The target is a peptidase C39 domain-containing protein from Lysobacter.

Target sequence: MIRRKTQLDSTGCGLACVAMLGHIGYAQARSLARQLGIVPKTSDELSGGAIRRRRKAYYTSANELARMLRLLGARPGRERMLERADALDSDGILGINPNPRDGSWHWVVYIHDADGGYVLDPNPRVRSERRTDLRRMRCRSFLPVAVRVE

Starting binder sequence: GEAERRRRERRELAERPVDDVAEDIKRDFPISERARVLRELGSDIQEYSEDFLDDGEDDNGAFQENISQALYKQAEIAAAEYVAAGGSHHHQ

Here is the predicted structure of the unmutated complex.
């Protein structure tokens, strides 16, 4: 059973998704990211032109998430672009609500269920343990993930 | 008032995810390491958060400050638990 875990800062959503699918805590996911050289990025490194300097932030790519998940024994597939969540046939990490102004997006866990899919959203301001409002989510991409069953 | 209610609600929102992380840390880290891990995470949250210069009454900066403070409180609890369990004085 995959249990919802929350991010502790505004850019930690990918790490929380790894924690959920890898069955580890958020702090351990941050430790694993550092071990792999997946470090916070400065505004200069992120920005393709953003002007103001910002504190470092944990933006993560699908490839970075896949590297972490493989070390945790999960089996990530290939990321694919996606506009809607209604055709998903596996568990995975779903990128939603892309912001064209800064190029950011939000990572959530998608759970495929016989009764329909739902989302575990790591945003601590989301009260619902399971989000089912899939039609309101603007999708960007999907990283399918098979979790080992022991 | 209204402003006091909003501040209380933000603190409560921050405490829940911190409690969850602290519980995971009990499973994932030995008792001698928990306070250090919690302090480092609190420091990271203060340092690594993105700041979009939001000037509204309700901003991510206040939420993240509440998160880091809750983490420091949990670190103090973990340190006290280690001492109570017979642990030696921690590194500073």

All structures and binding outcomes described here are computed predictions, and none has been measured.

How does Asp44Glu compare with the starting design, the first incumbent (the best design so far)? Asp44, in the binder's second helix, lies against target Arg30 and forms salt bridges with Arg30 and Arg34.

Result: The variant scores far below the incumbent and has no reliable predicted pose. Glutamate keeps the charge but adds a methylene, which suggests that the reach of this carboxylate matters.

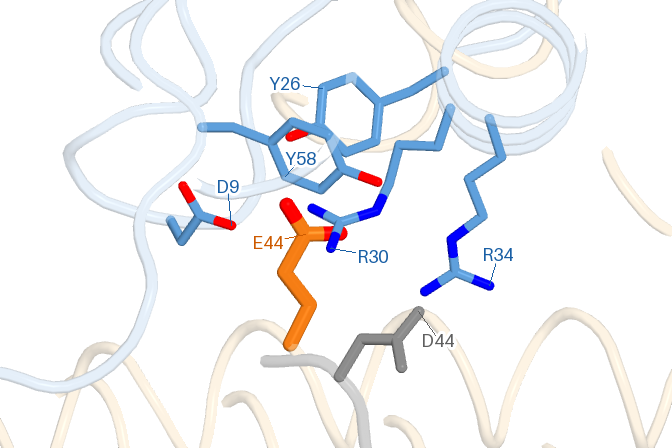
Asp44Glu overlaid on the earlier design's pose, with the old side chain gray, the new one orange, and target Asp9, Tyr26, Arg30, Arg34 and Tyr58 blue. Only one of the repeated predictions is pictured each time, with dashes for its possible hydrogen bonds; the text counts only contacts that most of the models share.

What does Asp28Met/Tyr48Asp do? Binder Asp28, in the first helix, hydrogen-bonds to the backbone of target Gly25 and touches Gln28. Binder Tyr48, in the second, rests against target Lys56.

Result: By the score, the pair is far inferior, and its placement is uncertain. Methionine cannot replace aspartate's hydrogen bond, and aspartate lacks tyrosine's broad surface, so either substitution could be responsible.

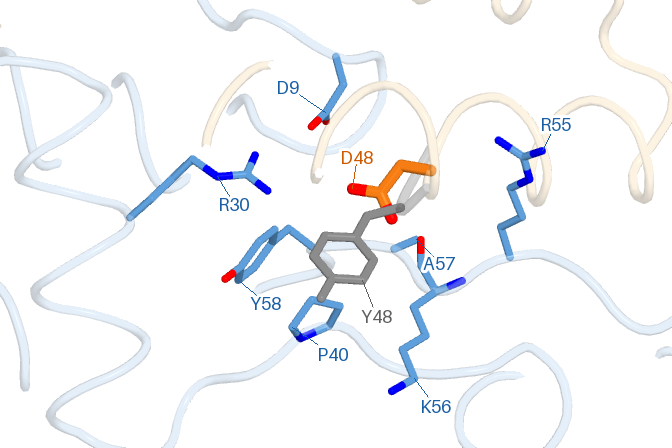
Tyr48Asp overlaid on the earlier pose, with target Asp9, Arg30, Arg55 and Lys56.

What happens with Glu50Trp, at a second-helix position that has no lasting contact with the target?

Result: It scores far below the incumbent, with no dependable binding mode. The contacts do not explain the drop.

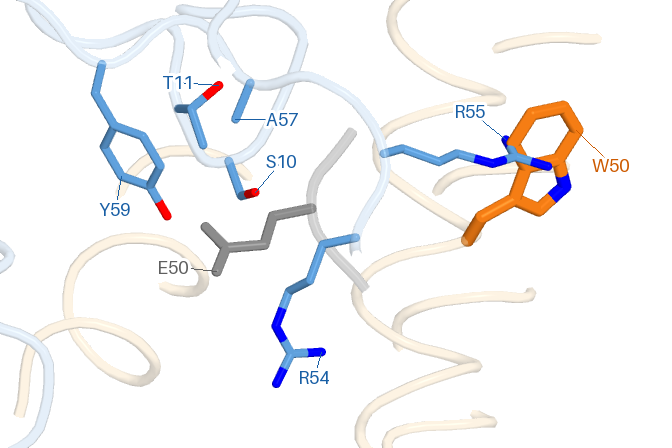
Glu50Trp overlaid on the earlier pose, with target Ser10, Thr11, Arg54 and Arg55.

How does Asp44Thr/Leu53Glu fare? Both positions are in the binder's second helix, where Asp44 pairs with target Arg30 and Arg34 and Leu53 has no regular partner on the target.

Result: This variant is inferior by the score and cannot be placed with confidence. Neutral threonine cannot keep the salt bridges, a plausible cost, although the effect of Leu53Glu cannot be separated from it.

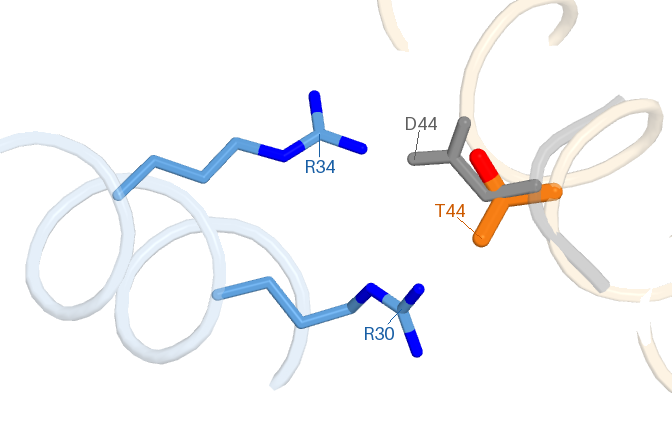
Asp44Thr overlaid on the earlier pose, with target Arg30 and Arg34.

What follows from Leu71Pro? Leu71, in the binder's third helix, is among the nonpolar side chains gathered around target Leu8.

Result: The design scores far below the incumbent, and no clear pose emerges. Proline lacks the backbone amide hydrogen that a helix uses, so it probably distorts the helix while also removing packing against Leu8.

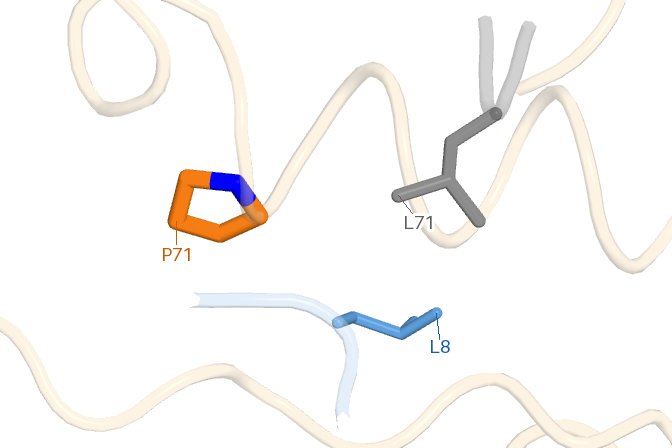
Leu71Pro overlaid on the earlier pose, with target Leu8.

What is the effect of Leu41Tyr? From the binder's second helix, Leu41 contacts both Leu8 and Arg30 of the target.

Result: Tyrosine is far inferior by the score, leaving the binding geometry unresolved. Its larger, rigid ring and polar hydroxyl may fit poorly in the space that leucine fills.

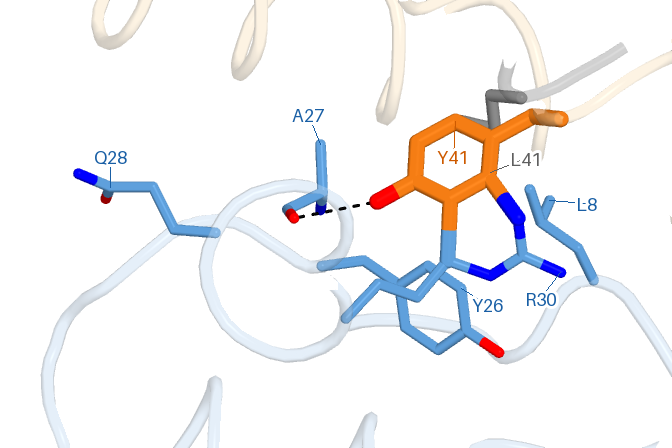
Leu41Tyr with target Leu8, Tyr26, Ala27, Gln28 and Arg30.

Where does Asp24Trp rank? Asp24, in the binder's first helix, makes a salt bridge with target Lys5 and sits against Gly25.

Result: It scores below the incumbent, and the modelled arrangement is unreliable. Tryptophan has no charge to offer Lys5, and its bulk may be hard to accommodate beside the target's loop.

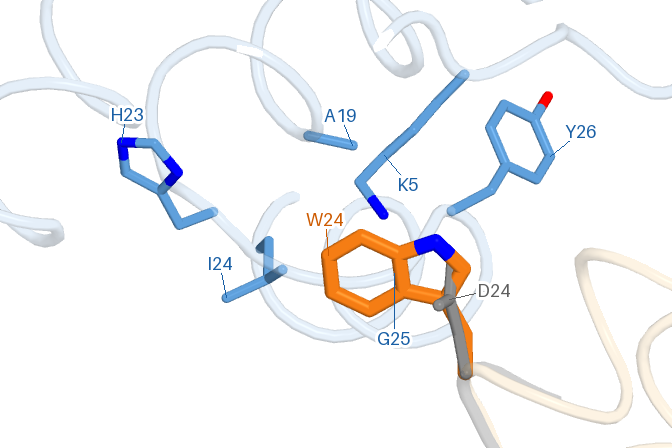
Asp24Trp overlaid on the earlier pose, with target Lys5, His23, Ile24 and Gly25.

What about Leu41Glu, which puts an acid in place of the second-helix leucine touching target Leu8 and Arg30?

Result: The variant scores far below the incumbent and finds no well-defined pose. Glutamate could in principle pair with Arg30, but losing nonpolar cover for Leu8 probably costs more.

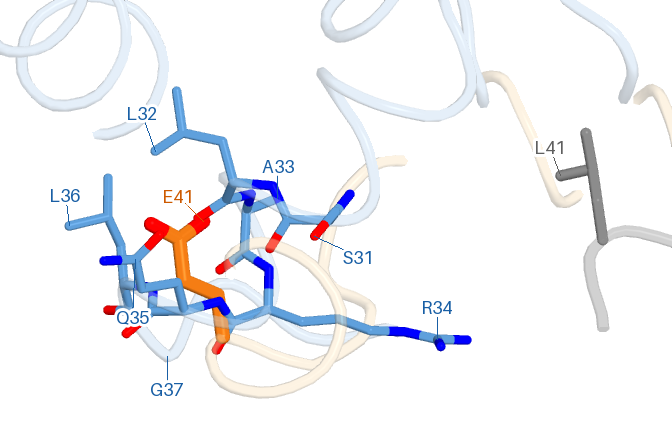
Leu41Glu overlaid on the earlier pose, with target Ser31, Leu32, Arg34 and Gln35.

How does Ser49Gln compare? Ser49, in the binder's second helix, does not consistently touch the target.

Result: By the score it is far inferior, with an uncertain position on the target. No lost contact of the serine accounts for this, though the longer side chain might crowd its neighbours.

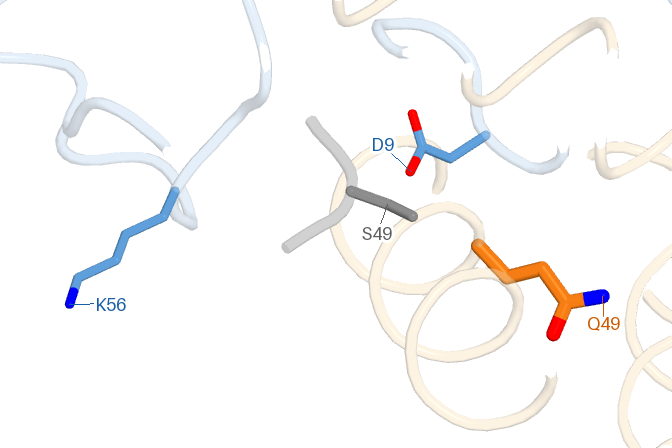
Ser49Gln overlaid on the earlier pose, with target Asp9 and Lys56.

What does Asp44Ile do, exchanging the second-helix partner of target Arg30 and Arg34 for a branched hydrocarbon?

Result: Isoleucine scores far below the incumbent, and its predicted placement is doubtful. Taken with the glutamate and threonine variants, this suggests that the arginines favor both a negative charge and a short side chain here.

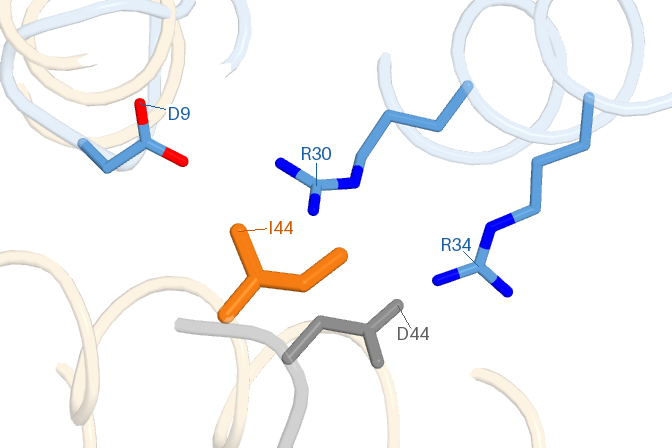
Asp44Ile overlaid on the earlier pose, with target Asp9, Arg30 and Arg34.

What happens with Ile67Leu? Ile67 lies in the binder's third helix, against target Leu8.

Result: The variant scores far above the incumbent and replaces it. Leu67 only grazes Leu8 in this model, so the contacts do not explain the gain. Leucine branches farther from the backbone and generally suits a helix better than isoleucine, which may steady this part of the binder.

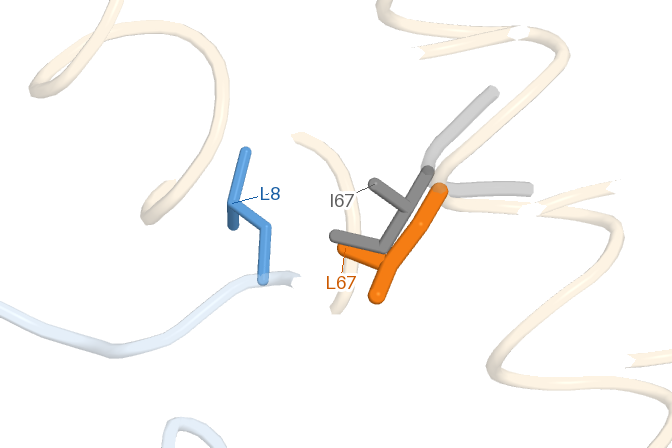
Ile67Leu with target Leu8.

With Leu67 carried forward, how does Pro17Val fare? Pro17, in the binder's first helix, touches target Pro124.

Result: Valine is superior by the score and joins the incumbent. It keeps the contact with Pro124. Elsewhere, binder Leu13 now meets target Arg125, and binder Tyr48 leans against target Asp9 and hydrogen-bonds to it. Removing proline's backbone constraint may let the helices settle differently while preserving a small nonpolar contact.

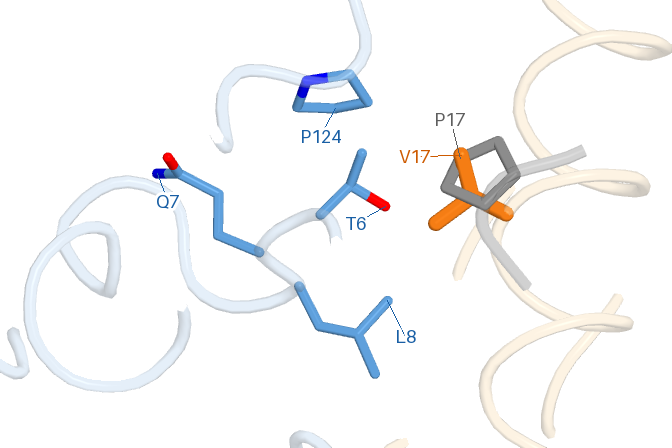
Pro17Val with target Thr6, Gln7, Leu8 and Pro124.

What is the effect of adding Ile45Met? Ile45, in the binder's second helix, contacts target Leu8 and Asp9.

Result: This design scores above the incumbent and takes its place. Met45 touches the same residues, while binder Tyr48 loses its contact with target Lys56. Flexible, unbranched methionine may follow the shape of the target's loop more closely, though the contacts alone do not establish that.

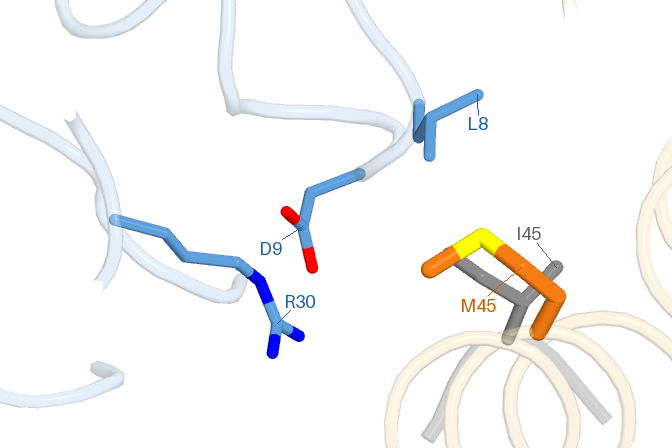
Ile45Met with target Leu8, Asp9 and Arg30.

Where does Tyr48Glu/Asp54Ala rank? In the incumbent's second helix, Tyr48 hydrogen-bonds to target Asp9 and lies against Asp9 and Arg55, while binder Asp54 just brushes target Arg52.

Result: The pair is superior by the score, and both substitutions are kept. Glu48 rests against target Ser10 and hydrogen-bonds to its side chain and backbone, while Ala54 makes only glancing contact with target Arg53. Binder Asp59 gains a backbone hydrogen bond with target Arg125, and binder Gln64 bonds to the backbone of target Leu8. These bonds may outweigh the repulsion between Glu48 and nearby target Asp9. Alanine may also stabilize the helix, so neither substitution can take the credit alone.

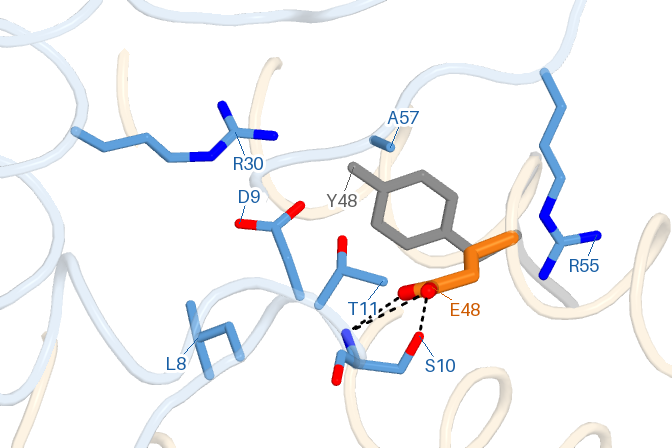
Tyr48Glu with target Leu8, Asp9, Ser10, Thr11 and Arg55.

What follows from Leu41Asp/Asn60Gln? Binder Leu41 still contacts target Leu8 and Arg30, and binder Asn60, in the third helix, hydrogen-bonds to target Arg125.

Result: The variant scores below the incumbent. Asp41 touches Leu8 and forms a salt bridge with Arg30, and Gln60 keeps the bond to Arg125. Binder Glu48 and Phe52 gain contacts with target Asp9 and Arg55, respectively. However, binder Glu40 loses its salt bridge to target Arg34, and binder Asp59 its backbone bond with Arg125. Those losses and a charge beside Leu8 may outweigh the new pairing. That would fit Leu41Glu, although Asn60Gln could contribute.

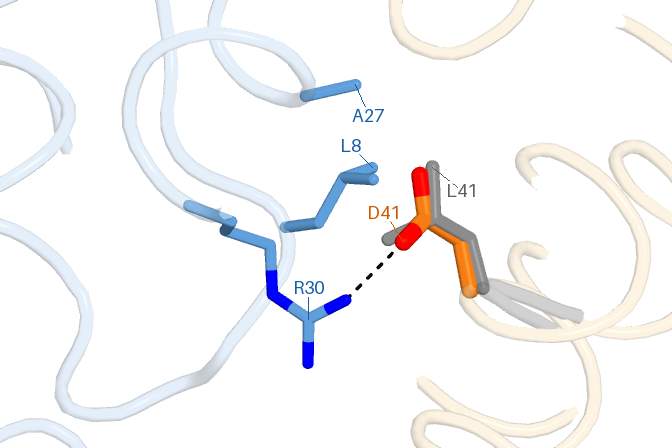
Leu41Asp with target Leu8, Ala27 and Arg30.

How does Phe52Asp compare? The ring of Phe52, in the binder's second helix, rests on target Ser10.

Result: It scores about level with the incumbent, which stays in place. Asp52 forms a salt bridge with target Arg55 instead of touching Ser10, apparently a roughly even exchange.

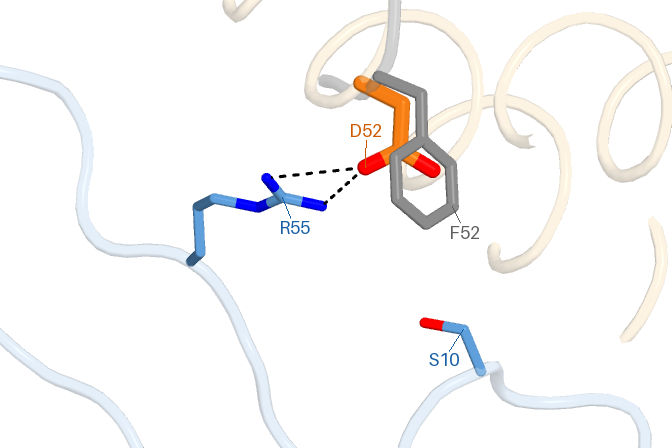
Phe52Asp with target Ser10 and Arg55.

The best design overall carries Pro17Val/Ile45Met/Tyr48Glu/Asp54Ala/Ile67Leu. It scores far above the start, and its interface is predicted with confidence.

Final binder sequence: GEAERRRRERRELAERVVDDVAEDIKRDFPISERARVLRELGSDMQEESEDFLADGEDDNGAFQENLSQALYKQAEIAAAEYVAAGGSHHHQ

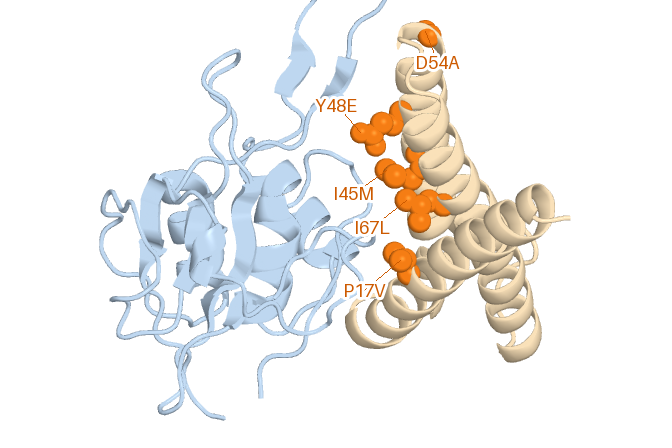
The whole final complex, with the target pale blue, the binder pale orange and the side chains that differ from the start as orange spheres.

The predictions favor a nonpolar cradle for target Leu8, built from binder Val21, Leu41, Met45, Leu67 and Leu71. Shape counts within it: leucine is preferred to isoleucine at 67, and methionine to isoleucine at 45. In the first helix, valine is preferred to proline at 17. Further packing comes from binder Ile25 and Phe29 against target Ala27, and from binder Phe63 against target Pro124 and Arg125.

Around this core, the favored design meets the target's basic residues with acids: binder Asp24 pairs with Lys5, Glu40 with Arg34, Asp44 with Arg30, Asp51 with Arg53 and Arg55, and Asp55 with Arg55. Polar binder side chains add hydrogen bonds, Asp28 and Gln64 to the target's backbone, Asn60 to its Arg125, and Glu48, tested only alongside Ala54, to its Ser10. Binder position 52 accepts either phenylalanine or aspartate.

In the binder, the predictions argue against lengthening or neutralizing Asp44, putting an acid or tyrosine at 41, placing tryptophan at 24, and introducing proline at 71. They also disfavor Ser49Gln and Glu50Trp, so a position without a lasting target contact is not necessarily free to change.